The starting design was an 82-residue helical minibinder that lay against its target, a DUF86 domain-containing protein from Methylococcaceae, by way of its third and fourth helices. The structures and binding changes described here are a computational model's predictions, not experimental observations.

Target sequence: MSQMLLQTIEEAGVAVLTLCEGIEESEFAKSRLTRQEVCRQLGILGVAAHGLAPSMQAALPEIDWASWSNMAESEAKDNPRLWQVISVLVPETLMWLRVYRNQQPELFRTASV

Starting binder sequence: MTLKELLEELSEVLDELLSASEEEKEEAKNELIEVLEKIIKYNSRAIPLKDLVKRFLDDDDNIEEVVKIMRRFIKKVEKELQ

This is the structural model for those sequences.
Amino acid sequence: MSQMLLQTIEEAGVAVLTLCEGIEESEFAKSRLTRQEVCRQLGILGVAAHGLAPSMQAALPEIDWASWSNMAESEAKDNPRLWQVISVLVPETLMWLRVYRNQQPELFRTASV
Amino acid sequence: MTLKELLEELSEVLDELLSASEEEKEEAKNELIEVLEKIIKYNSRAIPLKDLVKRFLDDDDNIEEVVKIMRRFIKKVEKELQ
Repeated sequence: MSQMLLQTIEEAGVAVLTLCEGIEESEFAKSRLTRQEVCRQLGILGVAAHGLAPSMQAALPEIDWASWSNMAESEAKDNPRLWQVISVLVPETLMWLRVYRNQQPELFRTASV
Repeated sequence: MTLKELLEELSEVLDELLSASEEEKEEAKNELIEVLEKIIKYNSRAIPLKDLVKRFLDDDDNIEEVVKIMRRFIKKVEKELQ
């Protein structure tokens, strides 16, 4: 269901921000557990984004869905731009989810009942 | 208890974990999980911290980095409360 996938995306993104709070790229590079857990969460995020229906992705066009889908297919730990994903892509994705949650809350509701 | 009091308790349990003897370590890890579960009710951003304990603290070599991550979280949330 798209609503559950959007929730998974948001929760994984928030986890990445929590783990990286207060650190810079050099500290991140030296922090084995932080890197390991962040990469796990980015994988969860990427799989959820890849599973999201194209029509739902088109409804939130500011989010870079192609970048997230690529992470579902490869190891985040091997991404040479990993810090840019953490410091730019994740915050931007979460910001747009917040905008759309406020403007179009119907996208985030369970459709059944 | 308030969220501020729970963060103080978290800081104390982290100190206990760092100084725990081998016999004391499992209880310190259990206390850590209990405090984190209470904090999660106020701030769901703590959920990843509970996962870190469950996934990584069986290996004592991980204790220092886990504590460091949690102290950054404490500092961040305390700043937000001000």

Along binder helix 3, R45, P48 and L49 met the target's A15 and T18, while L52, R55 and F56 covered its L19, L33, Q36, E37 and R40. On binder helix 4, N62 and E65 engaged the target stretch from S31 to T34, where a loop enters a helix. Further along, R72, F73 and K76 reached the target's T18, L19, loop residues E21 and I23, and E27. Throughout, residues numbered 40 or below belong to the target, and those numbered 45 or above to the binder.

The first trial made the replacement F56Y in helix 3, and computed binding went up. Phenylalanine had rested against the target's L33 and Q36. Tyrosine kept the L33 contact, traded Q36 for E37 and donated a hydrogen bond to that glutamate. The position seemed to suit a ring that could cover a leucine while presenting a polar edge to the acid beside it. F56Y was carried forward, and this design became the current lead.

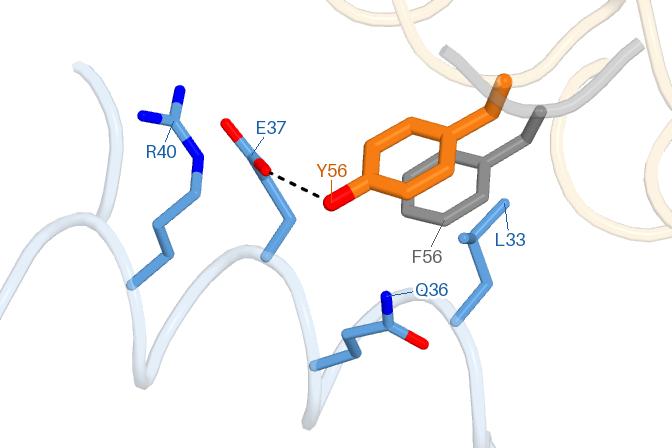
F56Y beside target L33, Q36, E37 and R40, with the old side chain in gray, the new one in orange and target residues in blue. Dashes in these pictures mark polar contacts in a single prediction; the description keeps to bonds found in a majority of the models.

R72E, in helix 4, was predicted to bind much worse. Arginine had hydrogen-bonded to the target backbone at L19 and E21 and lain against I23, whereas glutamate held no lasting contact. Binder L49 and L52 also came away from T18 and L19, and new salt bridges elsewhere did not compensate. Glutamate cannot donate hydrogen bonds to backbone carbonyls, and its charge was probably unwelcome near the target's E21 and E27. The replacement was dropped.

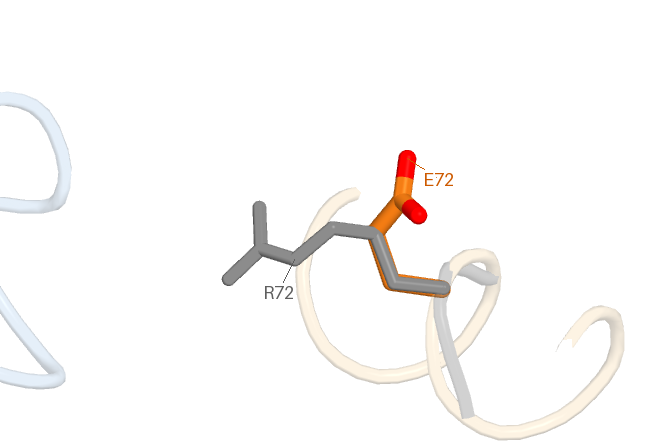
R72E, with the old binder superposed on the new pose and no target residue near enough to be drawn.

With R55D in helix 3, predicted affinity decreased. The arginine had formed a salt bridge with target E37 and leaned on R40, despite their shared positive charge. The short aspartate only grazed R40. Placing an acid in the neighborhood of E37 may have added to the cost, and the current lead kept R55.

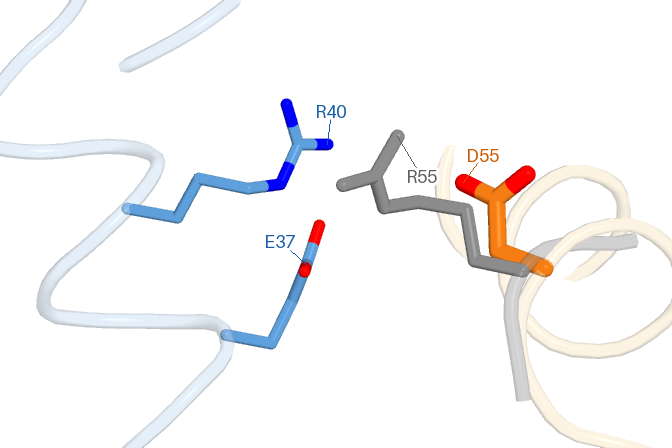
R55D with target E37 and R40.

The next trial, E65L in helix 4, sent computed binding sharply down. Glutamate had sat against the target's S31 and L33, accepting hydrogen bonds from the backbone of L33 and T34 and from the T34 side chain. Backbone NH groups at the start of a helix lack their usual partners, so a carboxylate caps them well, which leucine cannot do. The variant could not be placed on the target with confidence, leaving the loss of this cap a plausible explanation only. It was discarded.

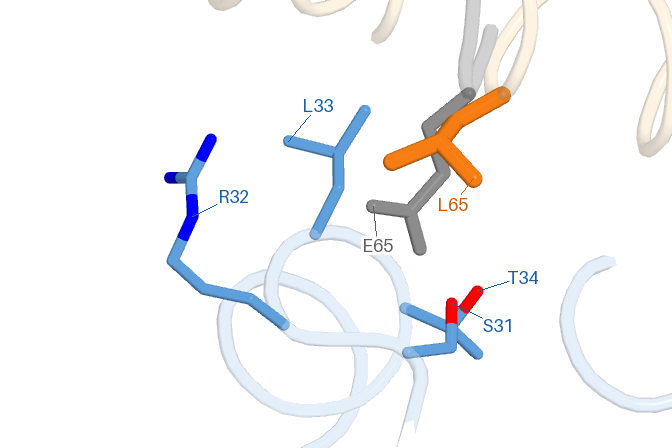
E65L with target S31, R32, L33 and T34.

R72I, back in helix 4, was predicted to bind worse than the current lead. Isoleucine preserved the contact with target I23 but could not reproduce arginine's hydrogen bonds to the L19 and E21 backbone. The penalty was smaller than for glutamate, suggesting that nonpolar contact did part of the job and hydrogen-bond donors were needed for the rest. R72 stayed.

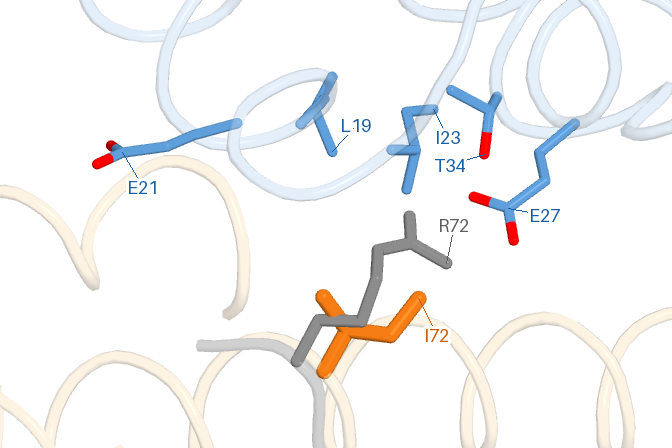
R72I among target L19, E21, I23, E27 and T34.

Reversing a charge in helix 4 with K68E left computed binding essentially unchanged. Lysine had paired with the target's E27, and glutamate found no regular partner. That salt bridge apparently contributed little, as is common for ion pairs exposed to water. The replacement was not adopted.

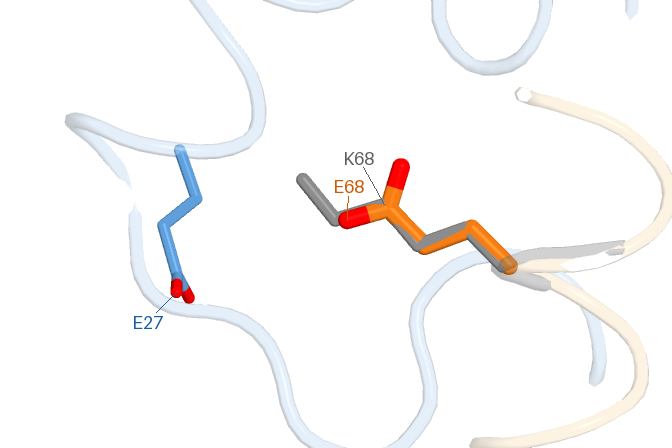
K68E with target E27.

Predicted affinity decreased steeply with R55V in helix 3. Valine still touched the target's R40 but gave up the E37 salt bridge. Elsewhere, binder L49 left T18, and E65 lost its hold on S31 and the T34 backbone while gaining a bond to the R32 backbone. Those shifts may have mattered, though the local contacts did not explain why valine fared worse than aspartate. The current lead was unchanged.

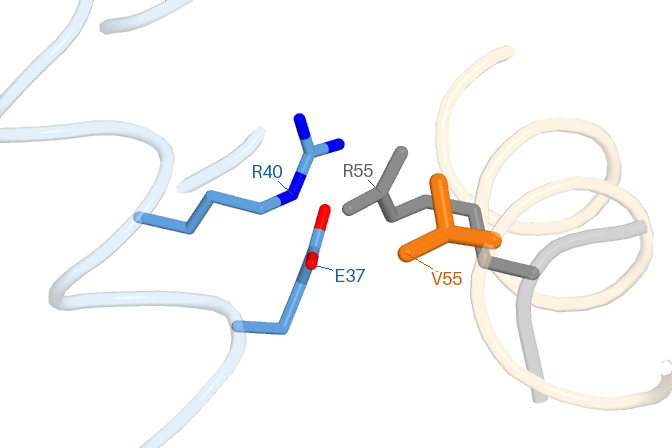
R55V with target E37 and R40.

The trial of L52Y, in helix 3, brought computed binding down. Leucine had fitted against the target's L19 and E37, and tyrosine reached both of these and L33 as well. However, its hydroxyl made no hydrogen bond, and binder R45 and R72 lost backbone hydrogen bonds at T18 and L19. An unpartnered polar group in a largely nonpolar spot may have outweighed the extra contact. L52 was retained.

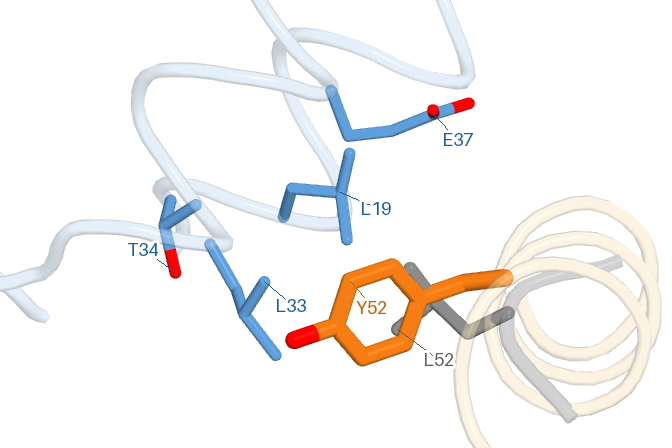
L52Y among target L19, L33, T34 and E37.

L52F, at the same position, was predicted to bind about as well as the current lead. Phenylalanine covered the same target residues as tyrosine had, L19, L33 and E37, while binder E65 shifted its hydrogen bonds from T34 toward S31 and R32. There appeared to be room for a ring, which pointed to the hydroxyl as tyrosine's likely problem. The added bulk brought no net gain and was not kept.

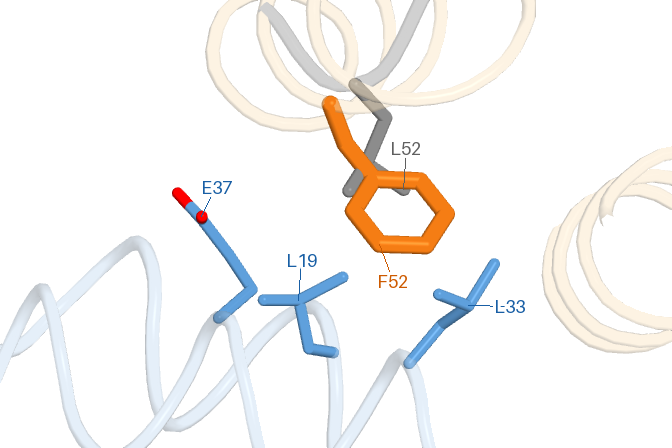
L52F with target L19, L33 and E37.

E65Y in helix 4 produced a large decrease in predicted affinity. Tyrosine touched only the target's L33, and the glutamate's hydrogen bonds to L33 and T34 disappeared along with its S31 contact. As with leucine, a more hydrophobic side chain seemed a poor exchange for a compact acceptor at the start of the target helix. The variant was set aside.

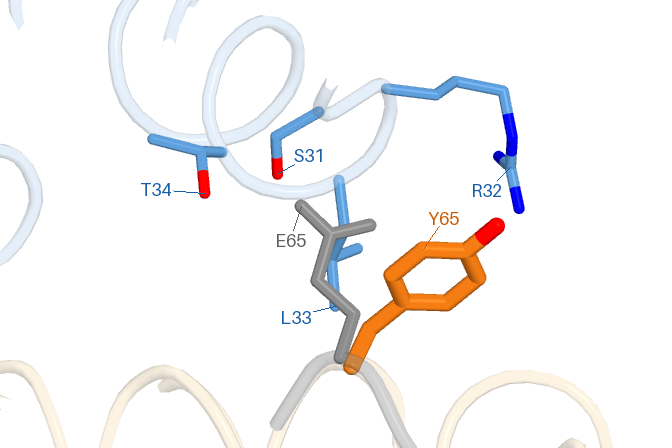
E65Y with target S31, R32, L33 and T34.

With P48A in helix 3, the design was predicted to bind better. Alanine sat against the target's A15 and T18 just as proline had. Binder I69 gained a contact with L19, and R45 lost its hydrogen bond to the T18 backbone. Since the contacts at position 48 were the same, the benefit may have come from the binder's own backbone: alanine favors a helix and supplies the NH group that proline lacks. P48A joined F56Y in the current lead.

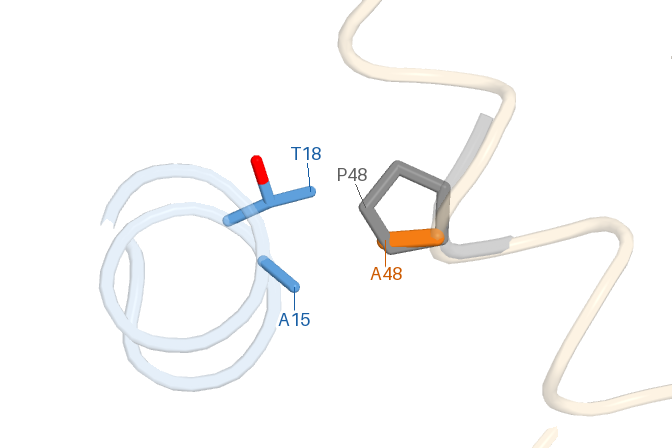
P48A against target A15 and T18.

Computed binding went down a long way with Y56W in helix 3. Tryptophan kept the contact with target L33 but lost both the packing and the hydrogen bond that tyrosine had made with E37. Binder A48 also separated from A15 and T18, and R55 from R40, suggesting that the larger ring unseated helix 3. Y56 remained.

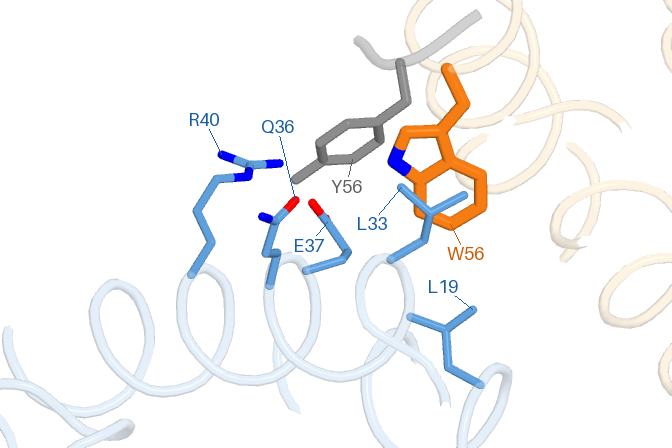
Y56W among target L19, L33, Q36, E37 and R40.

The trial of Y56H left predicted affinity roughly level. Like tyrosine, histidine lay against the target's L33 and E37 and hydrogen-bonded to E37, although some contacts changed elsewhere. Taken together, the variants at this position implied a preference for a modestly sized ring with a donor able to reach that glutamate. With no advantage to histidine, the current lead kept tyrosine.

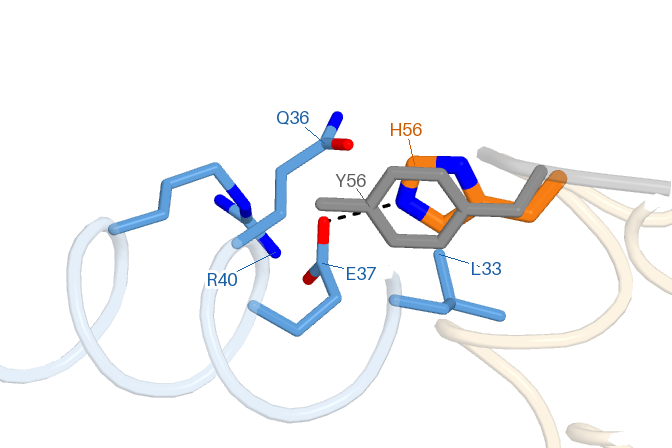
Y56H with target L33, Q36, E37 and R40.

E65Q, in helix 4, was predicted to bind worse. Glutamine is nearly the same shape as glutamate, yet it retained only the contact with target L33 and none of the hydrogen bonds to L33 and T34. Binder I69 also lost L19. The loss was milder than with leucine or tyrosine, but it suggested that this site needed the charged carboxylate itself. E65 stayed in place.

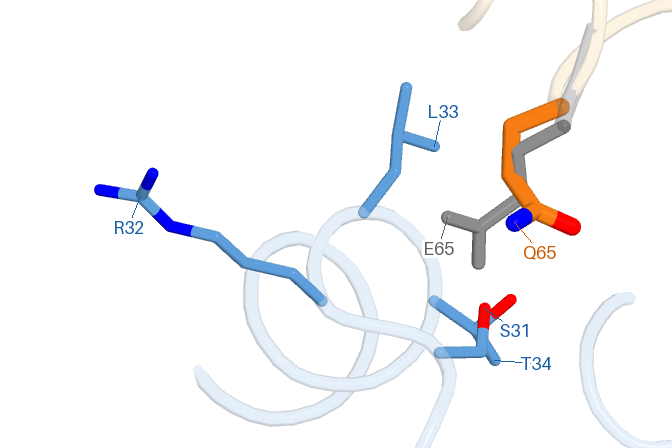
E65Q with target S31, R32, L33 and T34.

R55I in helix 3 made no appreciable difference to computed binding. Isoleucine merely brushed the target's E37 and R40, so arginine's salt bridge was gone, as was its close approach to the like-charged R40. Binder F73 gained a contact with T18, while I69 lost L19. The salt bridge therefore appeared dispensable and could not by itself account for the aspartate and valine results. The contacts left the wide gap between isoleucine and valine unexplained. R55 was kept.

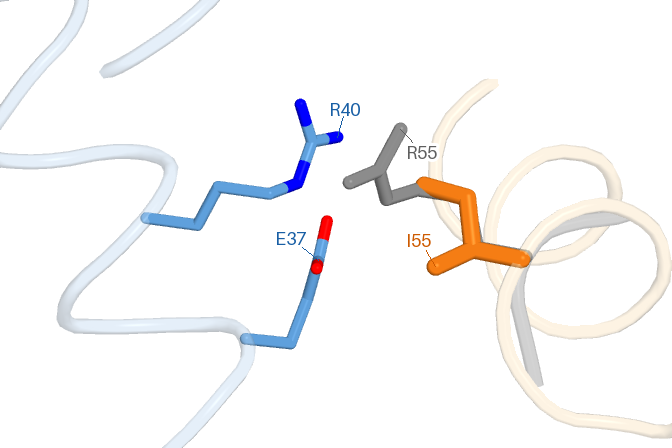
R55I with target E37 and R40.

Predicted affinity decreased greatly with L49F in helix 3. Phenylalanine touched the target's T18, as leucine had, but its binder neighbors suffered: A48 lost T18 and L52 lost L19. E65 also gave up its bond to the T34 backbone as it shifted toward S31 and R32. The ring probably acted as a wedge where the two proteins fitted closely, and the replacement was dropped.

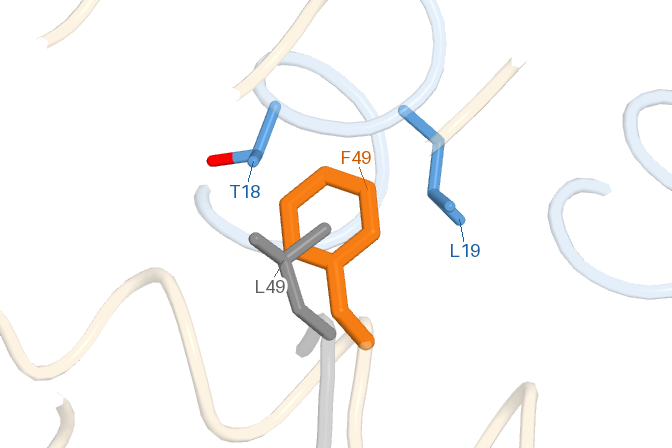
L49F with target T18 and L19.

Computed binding also went down with I69M, in helix 4. Isoleucine had touched the target's L19, whereas the longer methionine lay against L33 and T34. Binder E65 lost its hydrogen bonds to T34, and R72 exchanged its bond to the E21 backbone for one to T34. Methionine seemed to intrude on the site E65 used, disturbing the polar contacts on either side. The current lead retained I69.

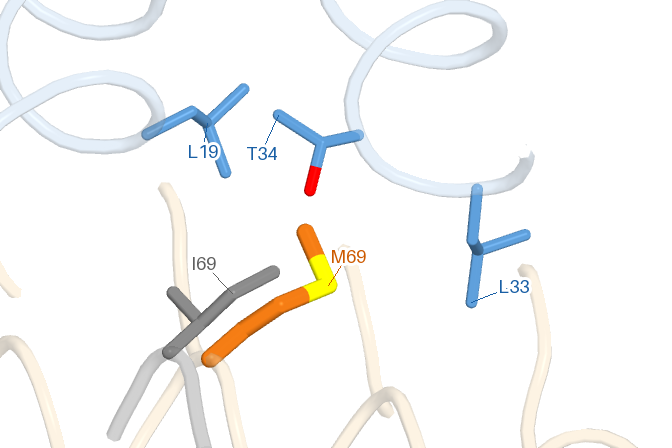
I69M with target L19, L33 and T34.

V77R in helix 4 increased predicted affinity. Valine had made no persistent contact with the target, but arginine was long enough to form a salt bridge with the loop residue E21. Binder R45 also paired with E21 and hydrogen-bonded to T18, and F73 settled against T18, while K76 gave up its own salt bridge to E21. The gain plausibly came from better charge pairing around this glutamate together with closer contact at T18. V77R was carried forward.

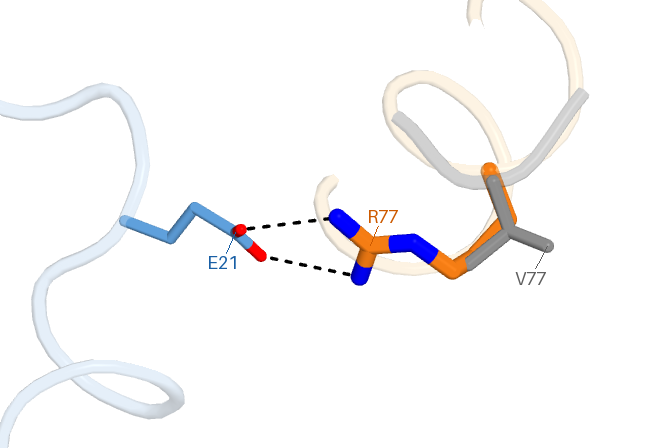
V77R with target E21.

The best design overall combined P48A, F56Y and V77R. It was predicted to bind far better than the starting design, and its modelled interface was a confident one.

Final binder sequence: MTLKELLEELSEVLDELLSASEEEKEEAKNELIEVLEKIIKYNSRAIALKDLVKRYLDDDDNIEEVVKIMRRFIKKREKELQ

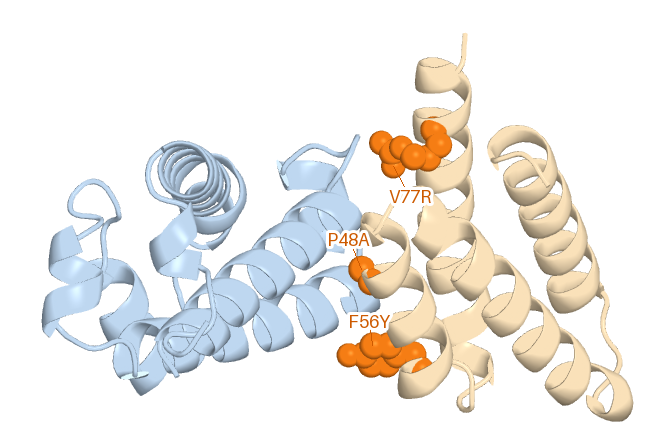
The whole final complex, with the target in pale blue, the binder in pale orange and side chains that differ from the start as orange spheres.

For this target, the predictions favored a closely fitted nonpolar center flanked by specific polar contacts. On binder helix 4, they called for glutamate at 65 to cap the target backbone at L33 and T34, and for arginine at 72 to bond to the L19 and E21 backbone while covering I23. Every alternative tried at those positions lowered computed binding. On helix 3, position 56 did best with tyrosine or histidine, each touching L33 and donating a hydrogen bond to E37.

Over the target's A15, T18 and L19, the predictions preferred alanine at 48, leucine at 49, leucine or phenylalanine at 52 and isoleucine at 69. Arginine at 77 suited the acidic E21. Position 68 tolerated a charge reversal, and position 55 accepted arginine or isoleucine, though not aspartate or valine. The changes to avoid, on these predictions, were extra bulk at 49, tryptophan at 56, methionine at 69, a hydroxyl-bearing ring at 52, loss of the carboxylate at 65 and an acid at 72.